# Nanobody replacements against a fibronectin type-III domain-containing protein

The target was a fibronectin type-III domain-containing protein from Acidobacteriota.

Target sequence: MDELTPKQCEAIAQNHAIELRFTKPAGLTLEVWRREGDTTGWELIAATTRQRYVDRPTKPGQYYEYRTRAKKGEAVSDFSPSTVVYGK

Starting nanobody, numbered sequentially rather than by an antibody scheme: QVQLQESGGGLVQPGGSLRLSCSASGSIFRVDAMGWYRQALGKQRELVANINYDGDTLYIDSVKGRFTISRDNAKNMVYLQMNSLKPEDTAVYFCNADIYLEDGDYEDDEYWGQGTQVTVSS

A model of the two together, with the target as the first chain:
């Protein structure tokens, strides 16, 4: 399962949204995790098989941090490196 | 070109049950993962459950053991059986799907339904 650990996602701030882009095998389910500010716990916000996810709404100037991991049945990969982005 | 339609929401007492349904229609080649999200008043939309084409499920911790997601691939339907409902489950529930179109043109965005209100009140 660790061989499926995702690469760090790309995060692009847009007007009240953050577009996430992933590099992954087709059909693989990714869990998308987020935290707001550097002191909050991580929240599972989405699961997707796509190579893109848009987190909205987001607040201008707000600290967001994202990480992903692959899921296959009951097994999960390690988390990707996280990505910090500020809302716009 | 593609529509997702939720149904099954309503008002229920704590401890009660509801079953949500969502259908995907349009010029669809294939529906991959389908999922349920919810948005409570004044909060961001959050994941509830997801199911991929092969039936592999995922739930957030707060609903594990109470909610069951299932799908009918032939009908492009996804269901959410919600048992032991609590006031904190009150939200608008949205269906989401990863869809590939028949004409081979894959769109960038996820497909979302309009939402169905679930209210759990004593």
């Amino acid at each position: 399962m660790d061989e499926l650990t995702p690469k760090q996602c790309e995060a692009i701030a847009q007007n009240h949204a953050i577009e996430l882009r992933f590099t992954k095998p087709a059909g693989l389910t990714l869990e998308v995790w987020r935290r707001e500010g550097d002191t909050t716990g991580w929240e599972l916000i989405a699961a997707t098989t796509r190579q893109r996810y848009v987190d909205r709404p987001t607040k201008p100037g707000q600290y967001y941090e994202y990480r992903t991991r692959a899921k296959k049945g009951e097994a999960v990969s390690d988390f990707s490196p996280s990505t910090v982005v500020y809302g716009k | 070109q593609v529509q997702l339609q939720e149904s099954g929401g309503g008002l229920v007492q704590p401890g009660g049950s509801l079953r949500l349904s969502c259908s995907a229609s349009g010029s669809i080649f294939r529906v991959d993962a389908m999922g349920w999200y919810r948005q409570a008043l004044g909060k961001q939309r959050e994941l509830v459950a997801n199911i991929n084409y092969d039936g592999d499920t995922l739930y957030i911790d707060s609903v594990k053991g109470r909610f069951t997601i299932s799908r009918d691939n032939a009908k492009n339907m996804v269901y959410l059986q919600m048992n032991s409902l609590k006031p904190e489950d009150t939200a608008v529930y949205f269906c989401n799907a990863d869809i590939y179109l028949e004409d081979g043109d894959y769109e960038d965005d996820e497909y979302w339904g309009q939402g169905t209100q679930v209210t759990v009140s004593s």

All structures and effects on binding described here were computed, not measured in an experiment.

## Trial 1: Leu58Phe

The starting design served as the first parent. Its Leu58, in CDR2, rested against the target's Glu31 and Lys71. Replacing it with phenylalanine was predicted to diminish binding sharply. The variant could not be placed reliably on the target, possibly because a rigid aromatic ring needed more room than this spot offered.

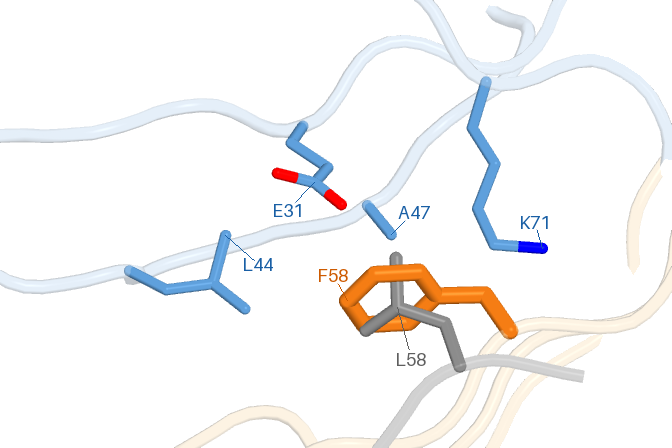
Leu58Phe near target Glu31 and Lys71, with the old side chain in gray, the new one in orange and target residues in blue. Throughout, dashed lines are the polar contacts of just the one model drawn; a bond that most other predictions lack is treated as absent in the text.

## Trial 2: Leu58Lys/Asp109Ala

Leu58 was changed along with Asp109 in CDR3, which formed a salt bridge with target Arg52 and a backbone hydrogen bond to Arg50. Together the replacements were predicted to diminish binding greatly, and no dependable complex emerged. Lysine may have been repelled by target Lys71, and alanine could not form the salt bridge, but their effects were not separated.

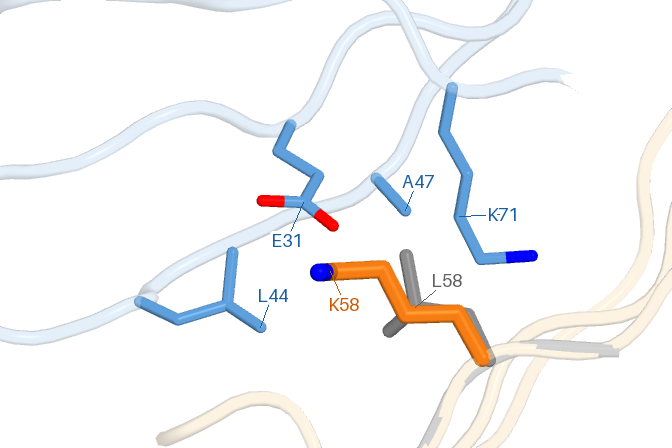
Leu58Lys with target Glu31, Leu44, Ala47 and Lys71.

## Trial 3: Asp108His

The backbone of CDR3's Asp108 hydrogen-bonded to the target's Arg50 and Arg52. Histidine here was predicted to diminish binding. It merely leaned on Arg50, and the lost backbone bonds apparently outweighed a new salt bridge from the binder's Glu110 to that arginine.

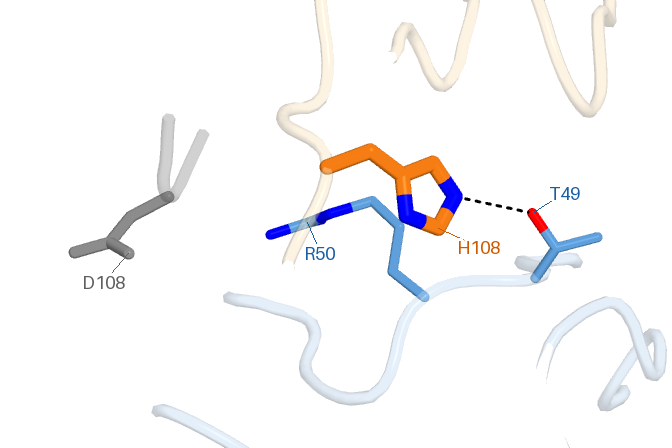
Asp108His beside target Thr49 and Arg50.

## Trial 4: Asp56Thr/Asp98Arg

Asp56 in CDR2 touched target Gly73 and hydrogen-bonded to its backbone. Asp98 in CDR3 hydrogen-bonded to target Thr48 and Thr49 and lay against Arg50. This pair was predicted to diminish binding severely, leaving the binding geometry uncertain. Swapping a hydrogen-bond acceptor for a long cation beside Arg50 was a plausible cause, though Thr56 may also have contributed.

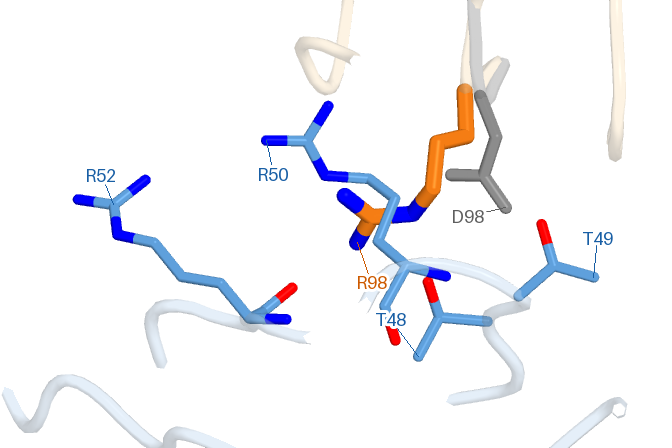
Asp98Arg among target Thr48, Thr49, Arg50 and Arg52.

## Trial 5: Glu110Tyr

Glu110, late in CDR3, sat against the target's Tyr53. The prediction for tyrosine was diminished binding. The new ring still met Tyr53, while the binder's Asp32 in CDR1 lost touch with target Thr49. Removing a negative charge near the target's arginines may have cost more than aromatic contact returned.

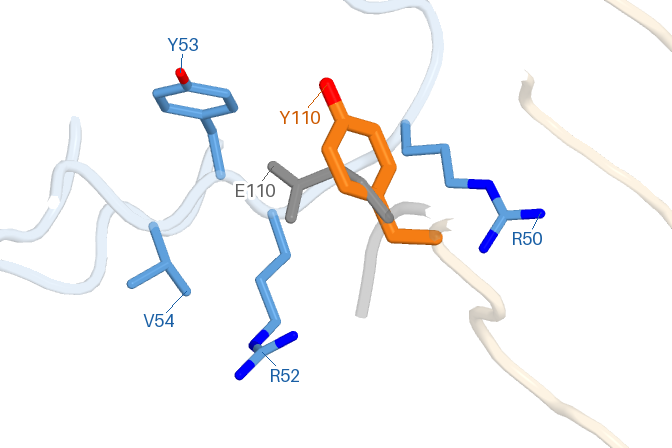
Glu110Tyr with target Arg50, Arg52, Tyr53 and Val54.

## Trial 6: Asp98Glu/Asp108Ser

This trial combined changes at Asp98, the hydrogen-bond partner of target Thr48 and Thr49, and Asp108, whose backbone engaged Arg50 and Arg52. It was predicted to boost binding, and the variant became the parent.

Glu98 preserved the threonine hydrogen bonds and added close contact with Thr48, while Ser108 kept the backbone bond to Arg50 but not to Arg52. The binder's Glu107 now nestled against Arg50 and hydrogen-bonded to the backbone of target Gln51, although Asp32 lost packing against Thr49. A longer acid and a smaller neighbor probably helped CDR3 settle onto this target loop, but neither could be credited alone.

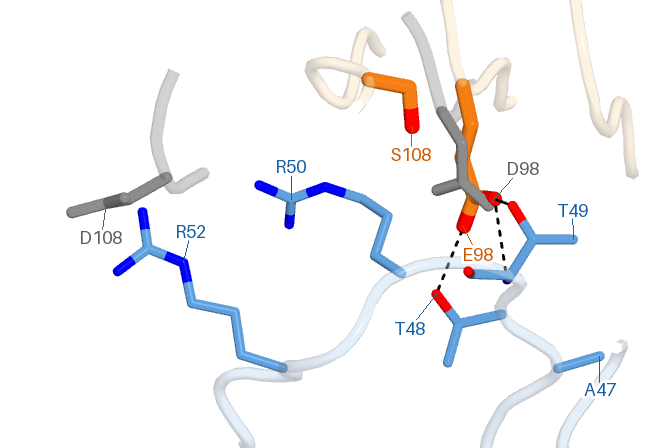
Asp98Glu/Asp108Ser facing the target stretch from Ala47 to Arg50, plus Arg52.

## Trial 7: Leu58Pro

In the new parent, Leu58 still lay against target Glu31 and Lys71. Proline was predicted to boost binding and was carried forward with Glu98 and Ser108.

Pro58 kept both partners and also reached target Thr29 and Ala47. Elsewhere in CDR2, Asn52 gained a hydrogen bond to Thr29, Asp54 formed a salt bridge with target Lys72, and Asp56 shifted its packing from Gly73 to Lys72. The framework residues Tyr37 and Gln44 gave up hydrogen bonds to target Ala47 and Arg34, respectively. Proline's compact ring and restricted backbone may have let CDR2 sit closer, enough to offset those losses.

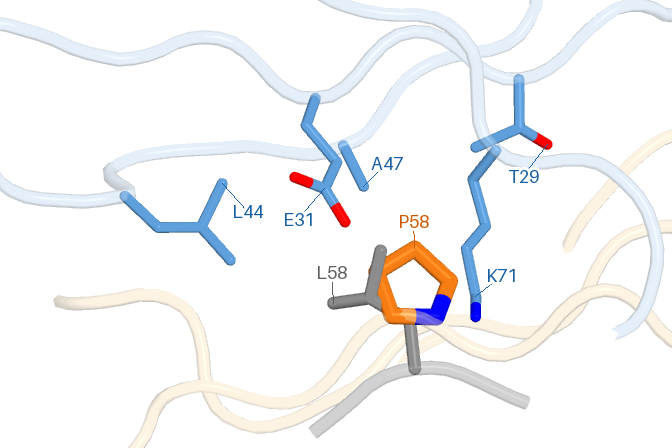
Leu58Pro amid target Thr29, Glu31, Leu44, Ala47 and Lys71.

## Trial 8: Tyr59Trp/Ser108Gly

Tyr59 in CDR2 only grazed target Leu44, while Ser108 made its backbone bond to Arg50. The double replacement was predicted to diminish binding drastically. No trustworthy arrangement of the complex was found. Tryptophan's bulk could have disturbed CDR2, or glycine's flexibility could have loosened CDR3.

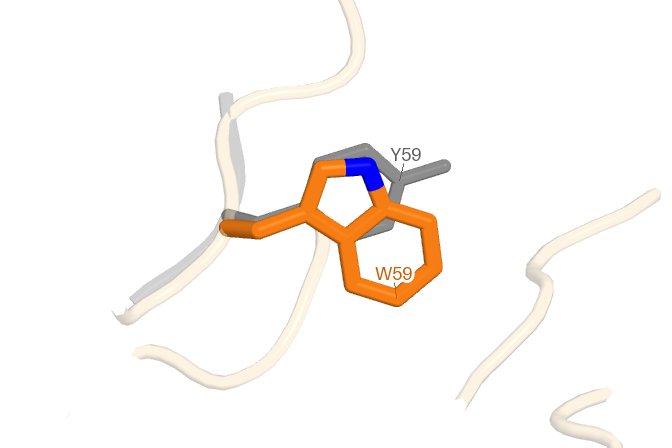
Tyr59Trp, with no target residue close enough to be drawn.

## Trial 9: Ser108Asn

Here Ser108, with its backbone bond to target Arg50, was changed alone. Asparagine was predicted to diminish binding by a wide margin. It hydrogen-bonded to Thr49 instead, and the binder's Glu110 moved against Arg50. However, Glu107 lost a salt bridge to Arg50 and its bond to Gln51, and Asp54 parted from target Lys72. The larger side chain seemed to pull CDR3 out of position.

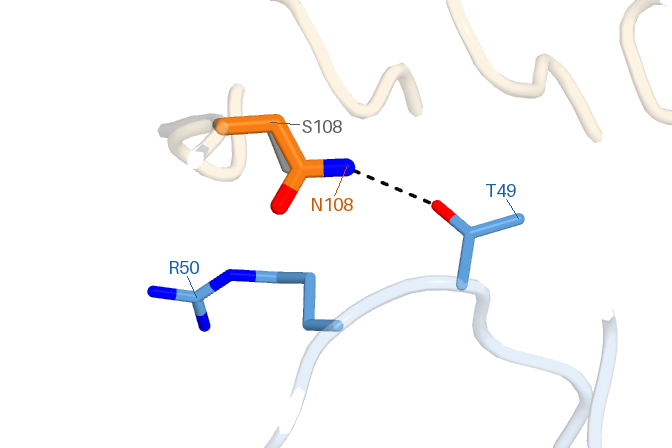
Ser108Asn next to target Thr49 and Arg50.

## Trial 10: Thr57Tyr

Thr57 in CDR2 made only marginal contact with target Lys71. With tyrosine, binding was predicted to diminish steeply. The ring just brushed Lys71 and Glu74. The framework hydrogen bonds to target Ala47 and Arg34 returned, but the binder's Asp54 and Glu107 lost their salt bridges to Lys72 and Arg50. The ring may have shifted the nanobody toward its framework contacts at the expense of its loops.

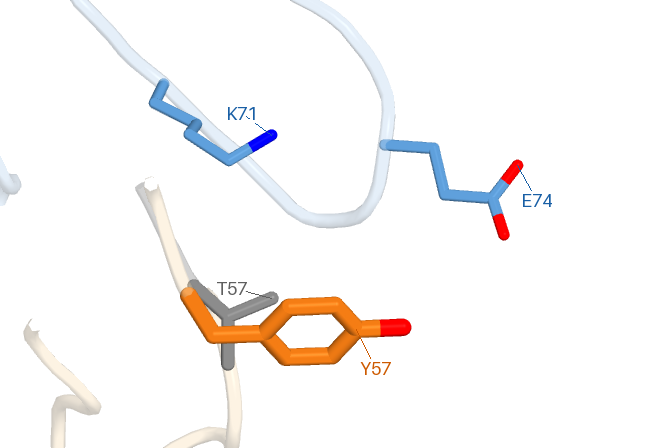
Thr57Tyr near target Lys71 and Glu74.

## Trial 11: Pro58Glu

Pro58 was tucked among the target's Thr29, Glu31, Ala47 and Lys71. Glutamate was predicted to diminish binding heavily, and the model settled on no credible placement. The replacement removed proline's backbone restraint and brought an acid close to Glu31, either of which could have unseated CDR2.

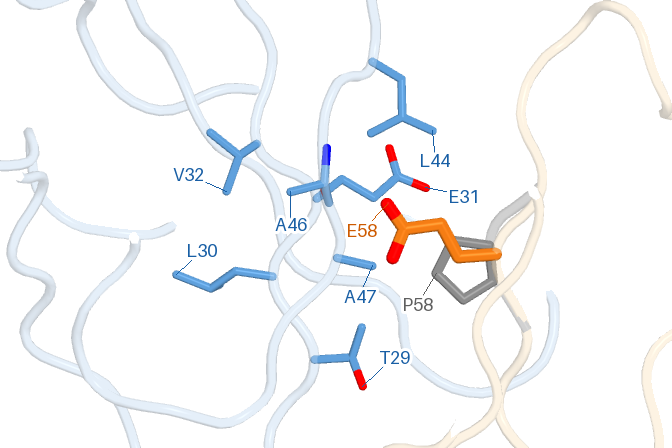
Pro58Glu with nearby target residues including Thr29, Glu31 and Ala47.

## Trial 12: Glu110Gln

In this parent, Glu110 had just a glancing contact with target Arg50. Its neutral counterpart, glutamine, was predicted to diminish binding substantially. Gln110 lay against Arg50, yet the distant salt bridge between binder Asp54 and target Lys72 disappeared. Local contacts did not explain the drop, though the similar shapes of the two side chains pointed to a role for charge.

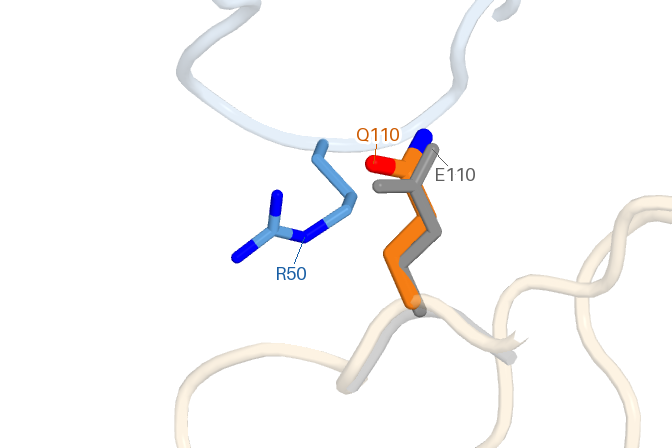
Glu110Gln beside target Arg50.

## Trial 13: Asn52Arg

The binder's Asn52 in CDR2 hydrogen-bonded to target Thr29. A large reduction in binding was predicted for arginine. The resulting complex was too uncertain to interpret, but a long, charged side chain was probably a poor fit where a short amide had reached the threonine.

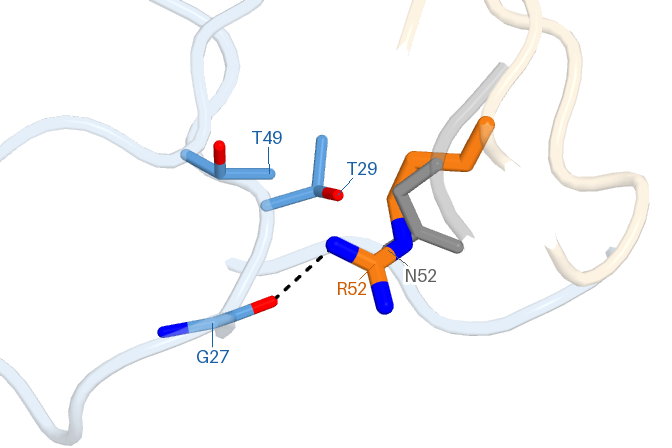
Asn52Arg near target Gly27, Thr29 and Thr49.

## Trial 14: Asn52Gln/Pro58Leu

Both of these CDR2 residues touched target Thr29, with Pro58 also meeting Glu31, Ala47 and Lys71. Lengthening the amide while restoring leucine was predicted to diminish binding strongly.

Gln52 retained the hydrogen bond, but Leu58 reached only Glu31 and Lys71. The binder's Asp56 and Thr57 formed new bonds to Lys71, while Asp54 and Asp56 let go of Lys72 and Glu107 lost its salt bridge to Arg50. This largely reversed the changes seen with proline, suggesting that its removal mattered, although glutamine's share was unknown.

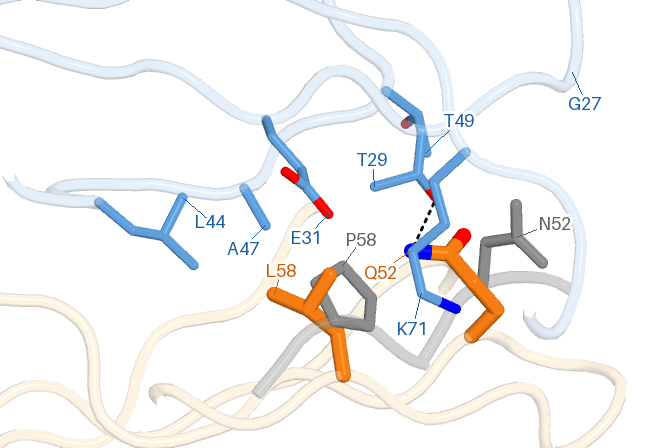
Asn52Gln/Pro58Leu with target residues including Thr29, Glu31, Ala47 and Lys71.

## Trial 15: Ser108Asp

This replacement exchanged Ser108, backbone-bonded to target Arg50, for the original aspartate. It was predicted to diminish binding considerably. Asp108 formed a salt bridge with target Arg52 and the binder's Asp32 formed one with Arg50, but the backbone bond was gone. So were the links from binder Asp32, Asp54 and Pro58 to target Thr49, Lys72 and Thr29, respectively. In this background, serine evidently supported a fit that the new charge pairs could not replace.

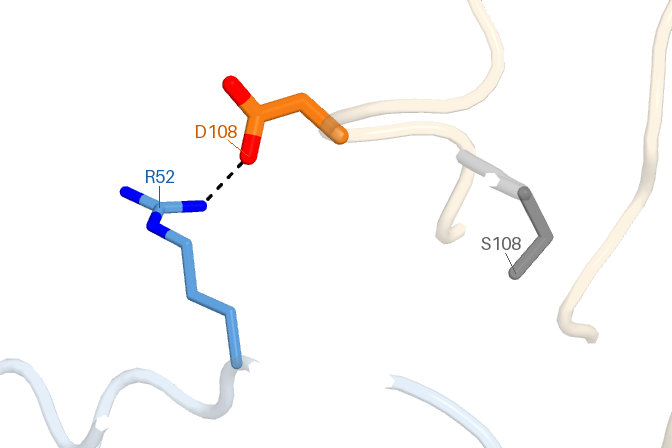
Ser108Asp beside target Arg52.

## Trial 16: Thr57Glu

Thr57, which scarcely reached target Lys71, was next changed to glutamate. Predicted binding was essentially unchanged, and the parent was retained. Glu57 remained at the fringe of Lys71 without forming a salt bridge, and Pro58 lost contact with target Ala47. This peripheral position seemed to tolerate a flexible side chain better than an aromatic ring.

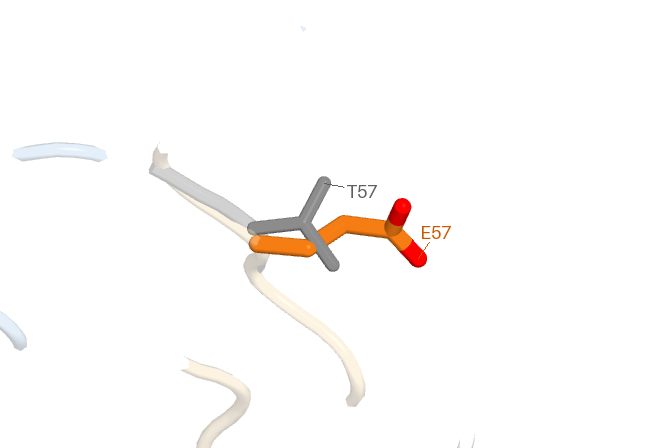
Thr57Glu, with no target residue near enough to appear.

## Trial 17: Glu107Asp

Glu107 in CDR3 lay against target Arg50 and Gln51, with a salt bridge to the former and a hydrogen bond to the latter's backbone. Shortening it to aspartate was predicted to boost binding, making this variant the parent.

Asp107 kept the packing and the hydrogen bond but not the salt bridge. Meanwhile the binder's Glu110 closed in on Arg50, and framework Leu47 met target Ala47. The shorter acid may have allowed a snugger overall fit that was worth more than the ion pair.

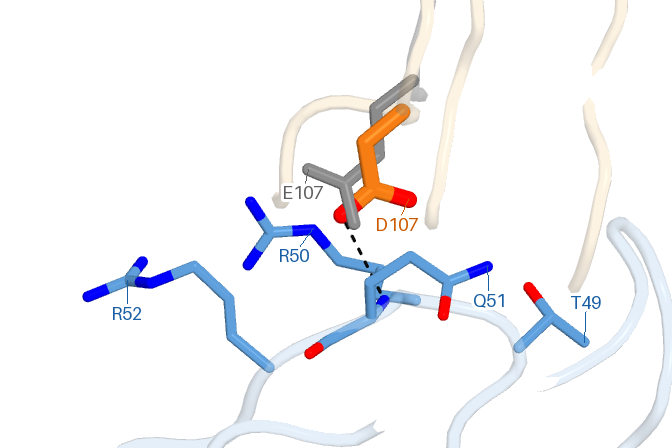
Glu107Asp alongside target Thr49, Arg50, Gln51 and Arg52.

## Trial 18: Glu110Tyr

Tyrosine was tried again at position 110, where glutamate now rested against target Arg50. This time it was predicted to diminish binding markedly. Tyr110 hydrogen-bonded to target Thr48 and touched Arg50 and Tyr53, but binder Leu47 lost Ala47 and Asp54 lost Lys72. As in the earlier trials here, extra local contact apparently could not make up for the missing negative charge.

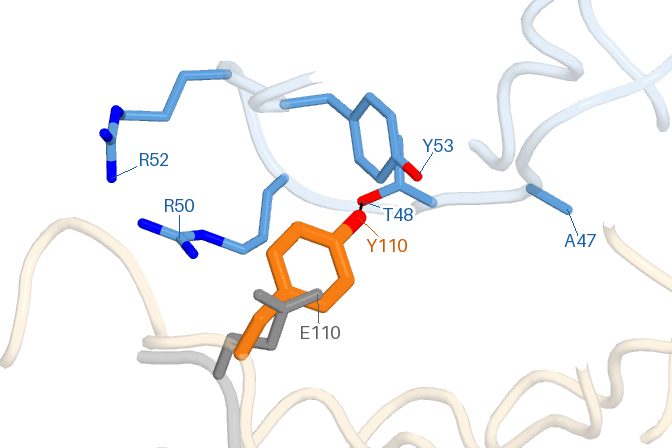
Glu110Tyr among target Ala47, Thr48, Arg50, Arg52 and Tyr53.

## The resulting design

The best design came from trial 17 and carried Leu58Pro/Asp98Glu/Glu107Asp/Asp108Ser. It was predicted to bind far better than the starting nanobody, with a confidently modelled interface.

Final sequence: QVQLQESGGGLVQPGGSLRLSCSASGSIFRVDAMGWYRQALGKQRELVANINYDGDTPYIDSVKGRFTISRDNAKNMVYLQMNSLKPEDTAVYFCNAEIYLEDGDYDSDEYWGQGTQVTVSS

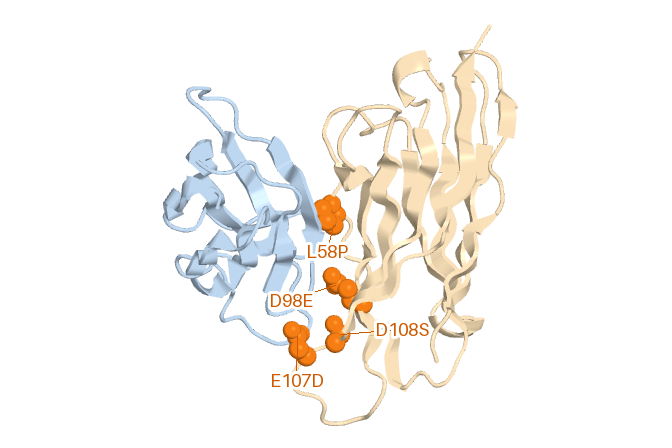
The whole final complex, with the target in pale blue, the binder in pale orange and side chains differing from the start as orange spheres.

## What the predictions favored for this target

At the target's Thr48–Gln51 stretch, the predictions favored an acidic CDR3 with carefully matched side-chain lengths. Glu98 hydrogen-bonded to both threonines, short Asp107 engaged the Gln51 backbone, small Ser108 preserved a backbone bond to Arg50, and Glu110 kept a negative charge beside that arginine. Asp32 in CDR1 added a hydrogen bond to Thr49.

In CDR2, they favored compact Pro58 against target Thr29, Glu31 and Ala47, a short amide at position 52 for Thr29, and Asp54 and Asp56 by Lys72. Loss of the Asp54–Lys72 salt bridge repeatedly accompanied large predicted drops, even after distant replacements. Framework Tyr37, Leu47 and Ile60 covered the target strand bearing Leu44, Ala46 and Ala47 with hydrophobic side chains, which were never varied.

The predictions disfavored aromatic rings at binder positions 57, 58 and 110, glutamate at 58, arginine at 52, removal of the charge at 110, and the larger residues tried at 108. Positive charges at 58 and 98 also fared poorly, though only in paired replacements. A new salt bridge or hydrogen bond was not enough when it came at the cost of the fit of CDR2 or CDR3.